A methionine, its flexible nonpolar side chain set among arginines on a helix, marks the site considered here on the nucleoid-associated protein TK50_13430 from Micromonospora.

Target sequence: MQAEVRAVLDRAERLRQRMASAQEELDRTSVTGRAGGGLVTVTLSGLGELRQVHVDPAVFAEGDARRLEELFVAAVRDGAESVRRLASARMGPIEFMSVF

Starting design, an 81-residue minibinder: PSEEEREEILLEELIEKLIEIMEKLPPSDAGLFAKLAVKIAAEEGFTPEMLEKIGERLSEKVEEMREEHEREVEEEGELFN

Predicted complex (target, then binder):
Amino acid sequence: MQAEVRAVLDRAERLRQRMASAQEELDRTSVTGRAGGGLVTVTLSGLGELRQVHVDPAVFAEGDARRLEELFVAAVRDGAESVRRLASARMGPIEFMSVF
Amino acid sequence: PSEEEREEILLEELIEKLIEIMEKLPPSDAGLFAKLAVKIAAEEGFTPEMLEKIGERLSEKVEEMREEHEREVEEEGELFN
């Protein structure tokens, strides 16, 4: 009786730990997004958190805030796509497995 | 409580913890997380009944997260009369 409940508890704890570990690994991973040939770059975590932005002085010197805003959005969008690919690679081997 | 009731309580607690982890993910990736959770649960030896419940609960949460995101995008969109 207690052995069966203990087995369920052990399975649940292992599942929780494996899922938490996958998320923690993604959080520690850095992903770069780029726009304008590298005029604006952003650094995201594997979970999509923005951590750093770098703007080439040439863009800043132009004084065109709208262009900078557009490049920033594009860089984030590019980085977000890379985050999705990273997450799929780390969590998506299910498509590889036989179902049964 | 019966052994079956104890197992159900533990399963519910597990699902809640999985949802807490999933809520920290981008909504677009929540579906992959749900699939991974079911895959790992099968590997750990959960019964088919438990696997079905885990999958159903996490899929419902994925759909909630996607609908909330879509609603926020629509509310930020332009309005035309």

That methionine is target M19. Each round makes substitutions in the binder and compares the result with the working design, the best so far. All complexes are modelled, and all binding outcomes are computed from them rather than measured.

## Round 1

The starting design has no reliable placement on the target, so its E3 (helix 1) and L32 (helix 2) have no assignable partners. Is it correct to say that E3R+L32M outperforms it?

Prediction: No, it underperforms. The variant also lacks a settled placement, so contacts cannot explain the decline.

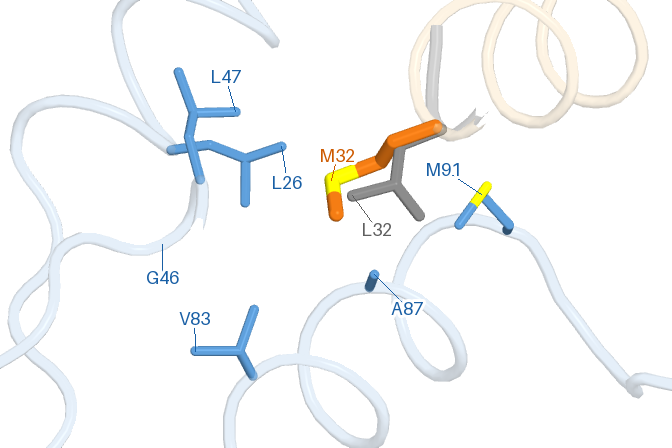
L32M near target L47, A87 and M91, with the old binder laid onto the new pose, the old side chain gray, the new one orange and target residues blue. The close-ups each come from a single predicted structure, whose polar contacts are dashed; the discussion ignores those that don't recur across predictions.

## Round 2

Binder S28 and I40 lie in helix 2, with no defined contacts. What's the verdict on S28D+I40Y?

Prediction: Neutral, with binding about unchanged. The added charge and aromatic ring leave the docking uncertain, and neither is kept.

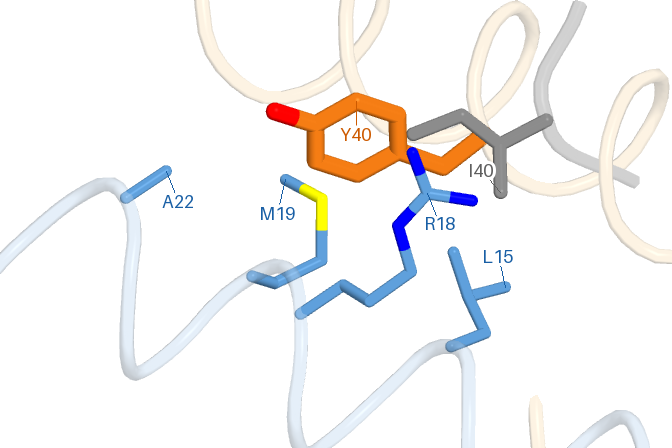
I40Y beside target L15, R18, M19 and A22.

## Round 3

Neither binder E3 nor L36, in helix 2, has an established partner. True or false: E3N+L36H weakens binding.

Prediction: True, it becomes weaker. Histidine makes helix 2 more polar, but without a trustworthy pose the cause remains open.

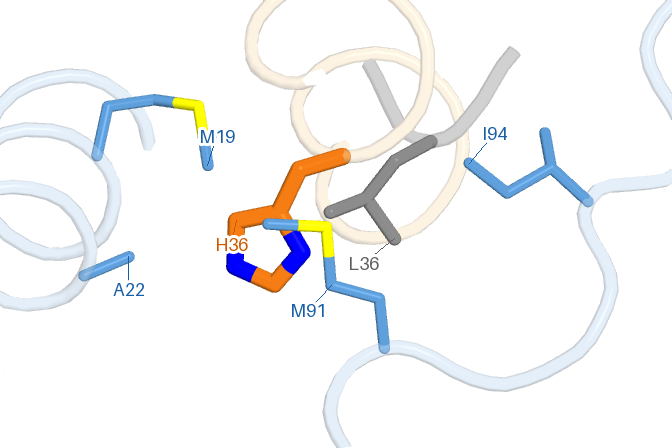
L36H beside target M19, A22, M91 and I94.

## Round 4

Binder L36, I40 and E43 sit in helix 2 and F46 in the following loop, all without assignable contacts. Does L36P+I40W+E43D+F46Y improve binding, or is it a liability?

Prediction: It's a liability. The docking stays unresolved. Proline may disrupt the helix, though its effect cannot be separated from the others.

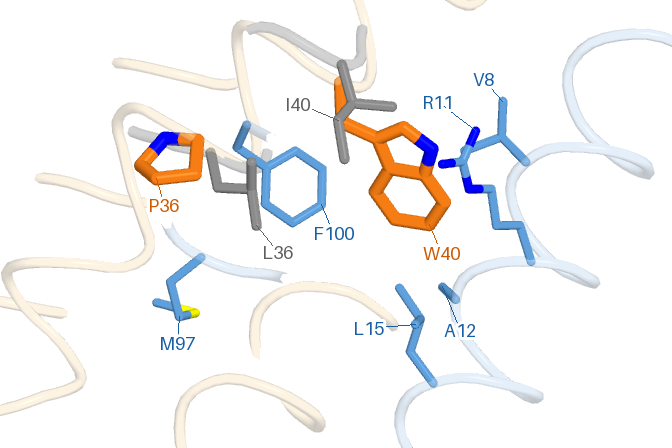
I40W and L36P with target V8, R11, L15, M97 and F100, the old binder overlaid on the new pose.

## Round 5

Binder L18 and K24 belong to helix 1, and their partners are undetermined. Is it correct to say that L18M+K24Y outperforms the working design?

Prediction: No, it binds less well. No dependable interface emerges to explain why, and the starting sequence stays.

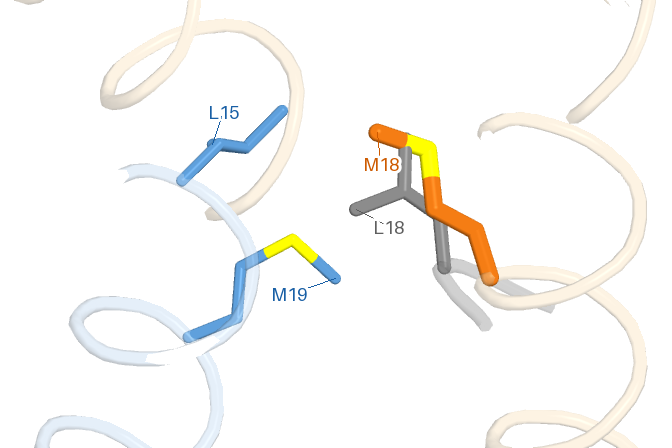
L18M beside target L15 and M19.

## Round 6

Binder D29 lies early in helix 2 and E76 in helix 3, neither with defined contacts. What's the verdict on D29L+E76S?

Prediction: Favourable, with greatly improved binding. The binder now takes a definite position, its L29 resting against target L47, V83 and R84. Binder S76 makes no lasting contact, so the likelier cause is the exchange of a carboxylate, costly to bury, for a leucine suited to this largely nonpolar patch. Neither substitution is tested alone, and both enter the working design.

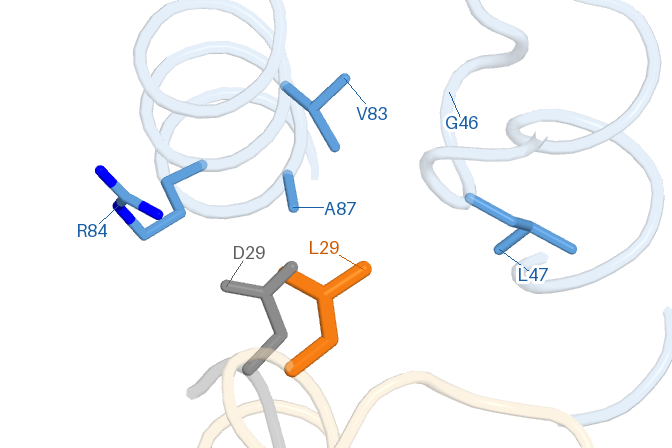
D29L among target G46, L47, V83, R84 and A87.

## Round 7

Binder E3 touches target M1 and V5, close to the like-charged target E4. In helix 2, P27 has no steady partner, L32 meets target M91, and K35 grazes target I94. True or false: E3R+P27A+L32R+K35R weakens binding.

Prediction: False, binding barely shifts, and the set is dropped. Binder R3 forms a salt bridge with target E4, R32 lies against target A87, M91 and I94, and R35 reaches target M97. The cost of placing charge beside nonpolar residues may offset the added contacts.

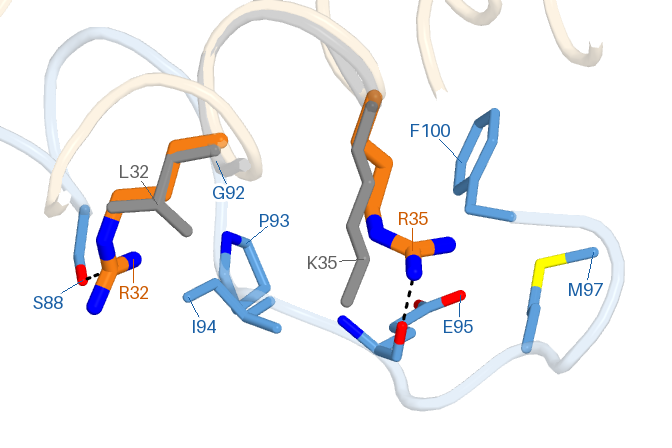
L32R and K35R near target S88, I94, E95, M97 and F100.

## Round 8

Binder E3 touches target M1 and V5, and R6 also meets that valine. In helix 2, A37 rests on target M19 and K39 brushes target M91. Does E3D+R6L+A37R+K39G improve binding, or is it a liability?

Prediction: It's a severe liability. The binder loses its reliable placement. Plausibly, arginine cannot fit where alanine meets target M19, and glycine may loosen the helix.

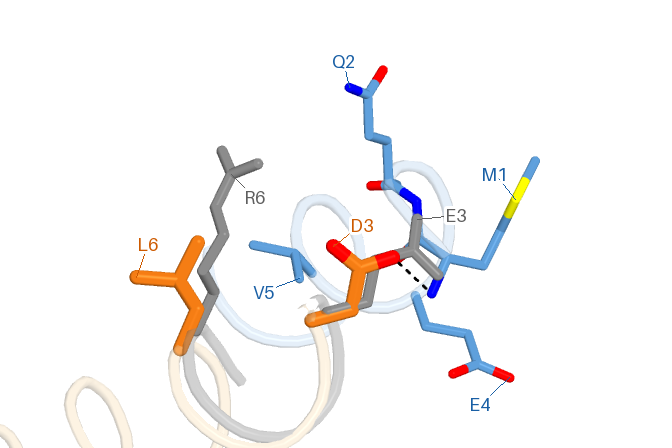
E3D and R6L beside target M1, Q2, E4 and V5.

## Round 9

Binder E3 sits by target M1, E4 and V5, while V62 in helix 3 has no regular target contact. Is it correct to say that E3R+V62A outperforms the working design?

Prediction: No, the two are on par, and the working design stays. Binder R3 touches target Q2 and again pairs with target E4. A salt bridge at this edge probably earns little because water competes for both charges.

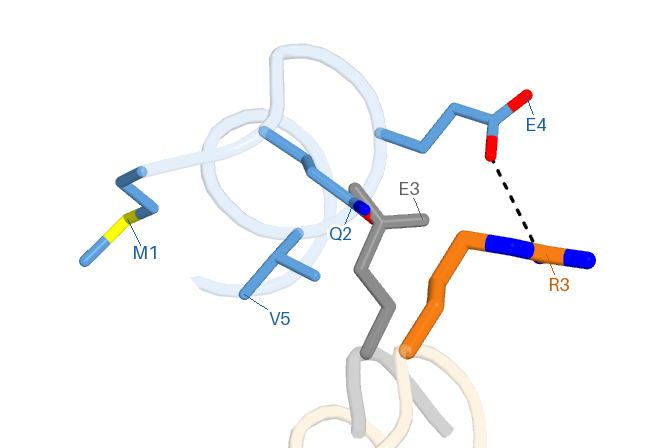
E3R beside target M1, Q2, E4 and V5.

## Round 10

Binder E7, in helix 1, lies against target V5 and V8 near target E4, and L32 covers target M91. What's the verdict on E7D+L32G?

Prediction: Unfavourable, with weaker binding. Binder D7 only grazes target V8, G32 scarcely reaches target M91, and M50 loses target V8. Both shorter residues appear to give up useful packing.

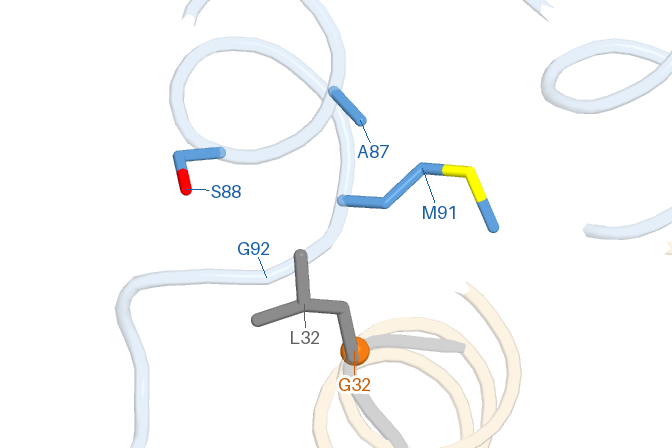
L32G near target A87, S88, M91 and G92.

## Round 11

In helix 1, binder L10 meets target V8 and L9, and K17 meets target R16. In helix 2, F33 nestles among target M19, Q23, L26 and M91, while K39 brushes the last of these. True or false: L10F+K17M+F33G+K39N weakens binding.

Prediction: True, it becomes much weaker. Binder F10 adds target A12, but M17, G33 and N39 make only glancing contacts. Losing the ring that spans the target's two methionines is the likeliest cause, though it is not isolated.

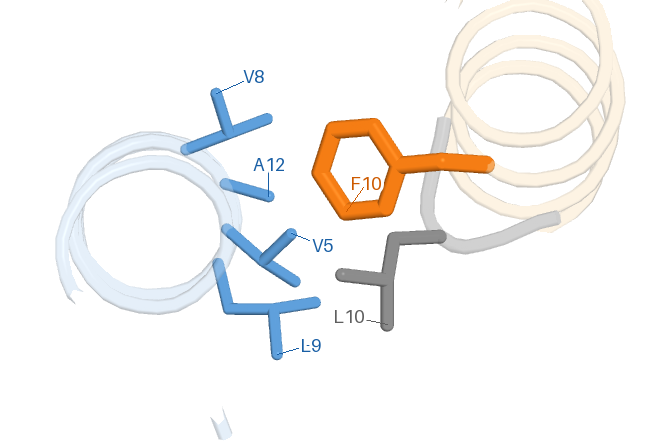
L10F beside target V5, V8, L9 and A12.

## Round 12

Binder L10 touches target V8 and L9, K17 touches target R16, and L29 touches target L47, V83 and R84. Binder I54, in helix 3, has no steady partner. Does L10E+K17E+L29M+I54V improve binding, or is it a liability?

Prediction: It's a major liability. Binder E17 gains a salt bridge to target R16, but E10 retains only target L9 and M29 only target V83. The new charge pair apparently cannot repay the lost leucine packing.

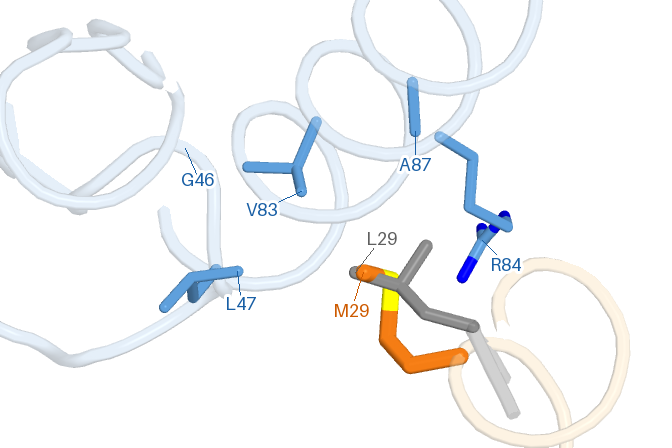
L29M among target L47, V83, R84 and A87.

## Round 13

Binder L18 lies against target L15 and M19, and K35 grazes target I94. Binder L11 (helix 1) and E63 (helix 3) have no lasting contacts. Is it correct to say that L11V+L18E+K35R+E63R outperforms the working design?

Prediction: Yes, it binds better, and all four substitutions carry forward. Binder R35 stretches across target I94, M97 and F100, while nearby V38 gains that phenylalanine. Binder E18 keeps target M19, V11 brushes target V8, and R63 has no steady partner. Arginine's long chain and flat tip may suit the target's nonpolar tail. However, K35R also appears in the neutral round 7, so the accompanying changes seem to matter.

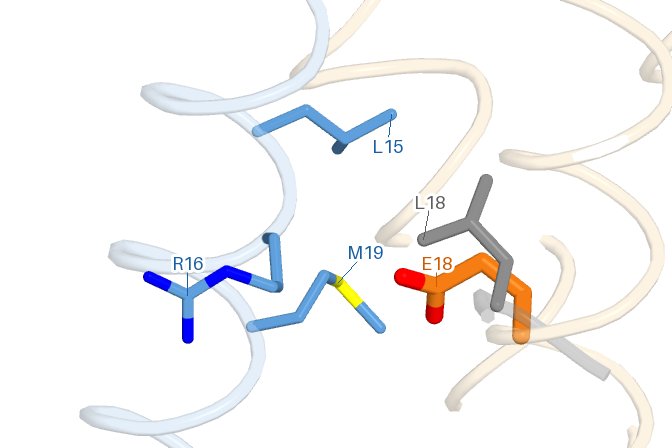
L18E beside target L15, R16 and M19.

## Round 14

Binder R35 spans target I94, M97 and F100, and L36 touches target M19 and M91. What's the verdict on R35I+L36F?

Prediction: Strongly unfavourable, with far weaker binding. Binder I35 no longer reaches target F100, while F36 keeps both methionines and adds target A22. Shorter reach, crowding by the ring, or both could be responsible.

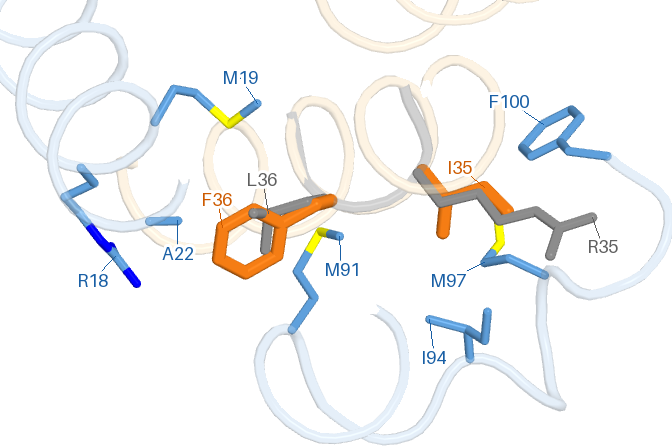
L36F and R35I with target M19, A22, M91, I94, M97 and F100.

## Round 15

Binder E18 touches target M19, and I40 meets target L15, R18 and M19. Binder R35 lies along the target's tail, where S59 of helix 3 also touches target F100. True or false: E18F+R35L+I40T+S59M weakens binding.

Prediction: True, by a wide margin. The binder docks differently, with F18 on target V8 and A12, and T40 on target V8 and R11. Binder L35 only skims target M97, and M59 has no steady contact. Weakened anchors on helix 2 may permit the rearrangement.

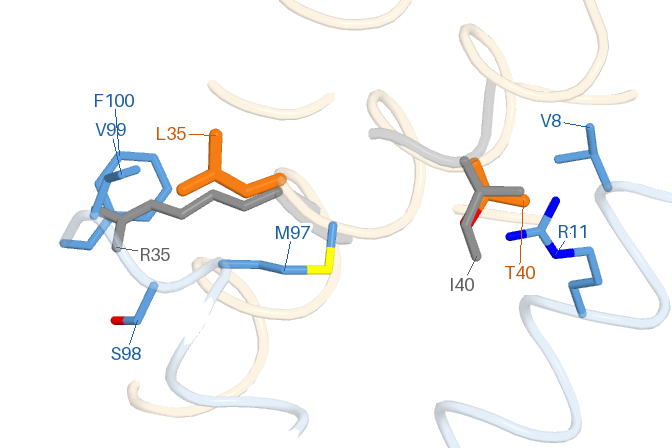
I40T and R35L with target V8, R11, M97 and F100, the old binder overlaid on the new pose.

## Round 16

Binder E44, ending helix 2, forms salt bridges with target R14 and R18 and a backbone hydrogen bond with target R11. Binder E18 touches target M19, S59 touches target F100, and K53 in helix 3 has no regular partner. Does E18L+E44L+K53E+S59A improve binding, or is it a liability?

Prediction: It's a liability. The binder shifts, bringing L44 to target A7 and V8, and L18 to target L9. Binder A59 loses contact, L29 leaves target L47 and V83, and L32 leaves target M91. The glutamate's salt bridges may help hold the helices in register.

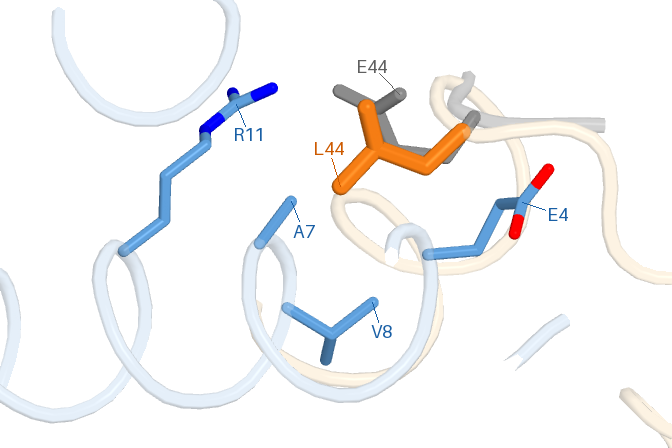
E44L near target E4, A7, V8 and R11, the old binder overlaid on the new pose.

## Round 17

Binder R35 covers the target's tail, K39 hydrogen-bonds to the backbone of target M91, E44 pairs with target R14 and R18, and M50 in helix 3 touches target V8. Is it correct to say that R35I+K39L+E44Q+M50F outperforms the working design?

Prediction: No, it underperforms. In a different pose, binder I35 has no steady partner, L39 meets target F100, and F50 meets target M1. Binder Q44 hydrogen-bonds to target R11 and lies against target E4, A7 and V8. Losing the charge at binder position 44 again accompanies displacement, consistent with a positioning role.

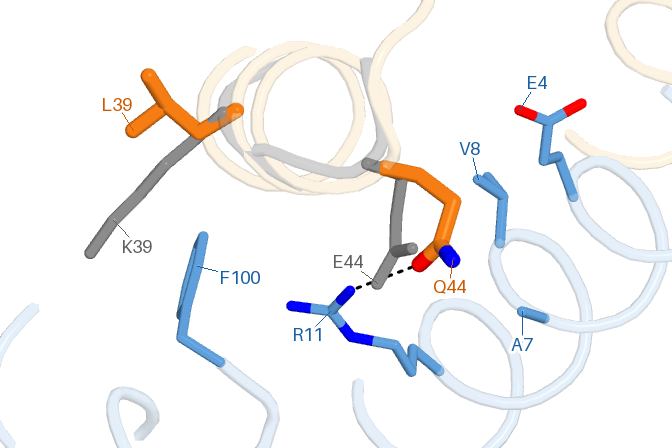
E44Q and K39L with target E4, A7, V8, R11 and F100, the old binder overlaid on the new pose.

## Round 18

Binder R35 spans the target's tail, I40 touches target L15, R18 and M19, and E43 forms a salt bridge with target R18. Binder L58, in helix 3, has no lasting contact. What's the verdict on R35S+I40Y+E43Q+L58Y?

Prediction: Unfavourable, with much weaker binding. Binder S35 merely grazes target I94, Y40 loses target L15, and Q43 offers target R18 only a hydrogen bond. Binder Y58 gains no steady partner. The losses along helix 2 probably add up.

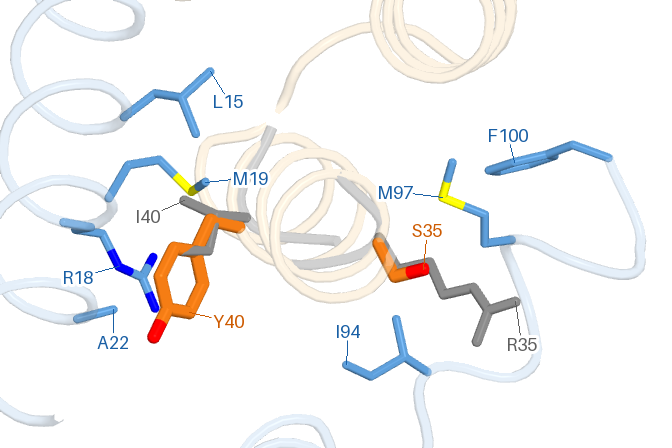
I40Y and R35S with target L15, R18, M19, I94, M97 and F100.

## What the target wants

The best design overall comes from round 13. It carries L11V+L18E+D29L+K35R+E63R+E76S and is predicted to bind far better than the start, with a confidently modelled interface.

Final design: PSEEEREEILVEELIEKEIEIMEKLPPSLAGLFARLAVKIAAEEGFTPEMLEKIGERLSEKVREMREEHEREVEESGELFN

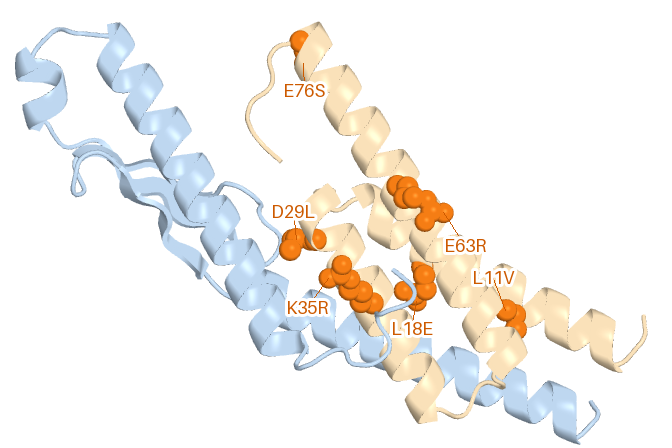
The final complex, with the target pale blue, the binder pale orange and side chains that differ from the start as orange spheres.

The predictions favour a nonpolar face on binder helix 2. It places leucine at 29 against target L47 and V83, F33 and L36 across target M19 and M91, a small A37 against target M19, and I40 beside target L15. Position 32 seems to need a substantial side chain over target M91. Helix 1 extends the surface, with binder E7, L10 and L14 following the target helix from V5 to L15.

Around that core, the favoured charged residues are binder R35, reaching along target I94, M97 and F100, binder K39, bonding to the backbone of target M91, and binder E43 and E44, facing target R14 and R18. Because substitutions always come in groups, these individual roles are inferences.

The predictions argue against glycine or proline in helix 2, bulkier residues at binder positions 36 and 37, shorter ones at 35, and neutralizing 43 or 44. They also discourage trading nonpolar packing for an extra salt bridge, since the variants that add one to target E4 or R16 bring no computed gain.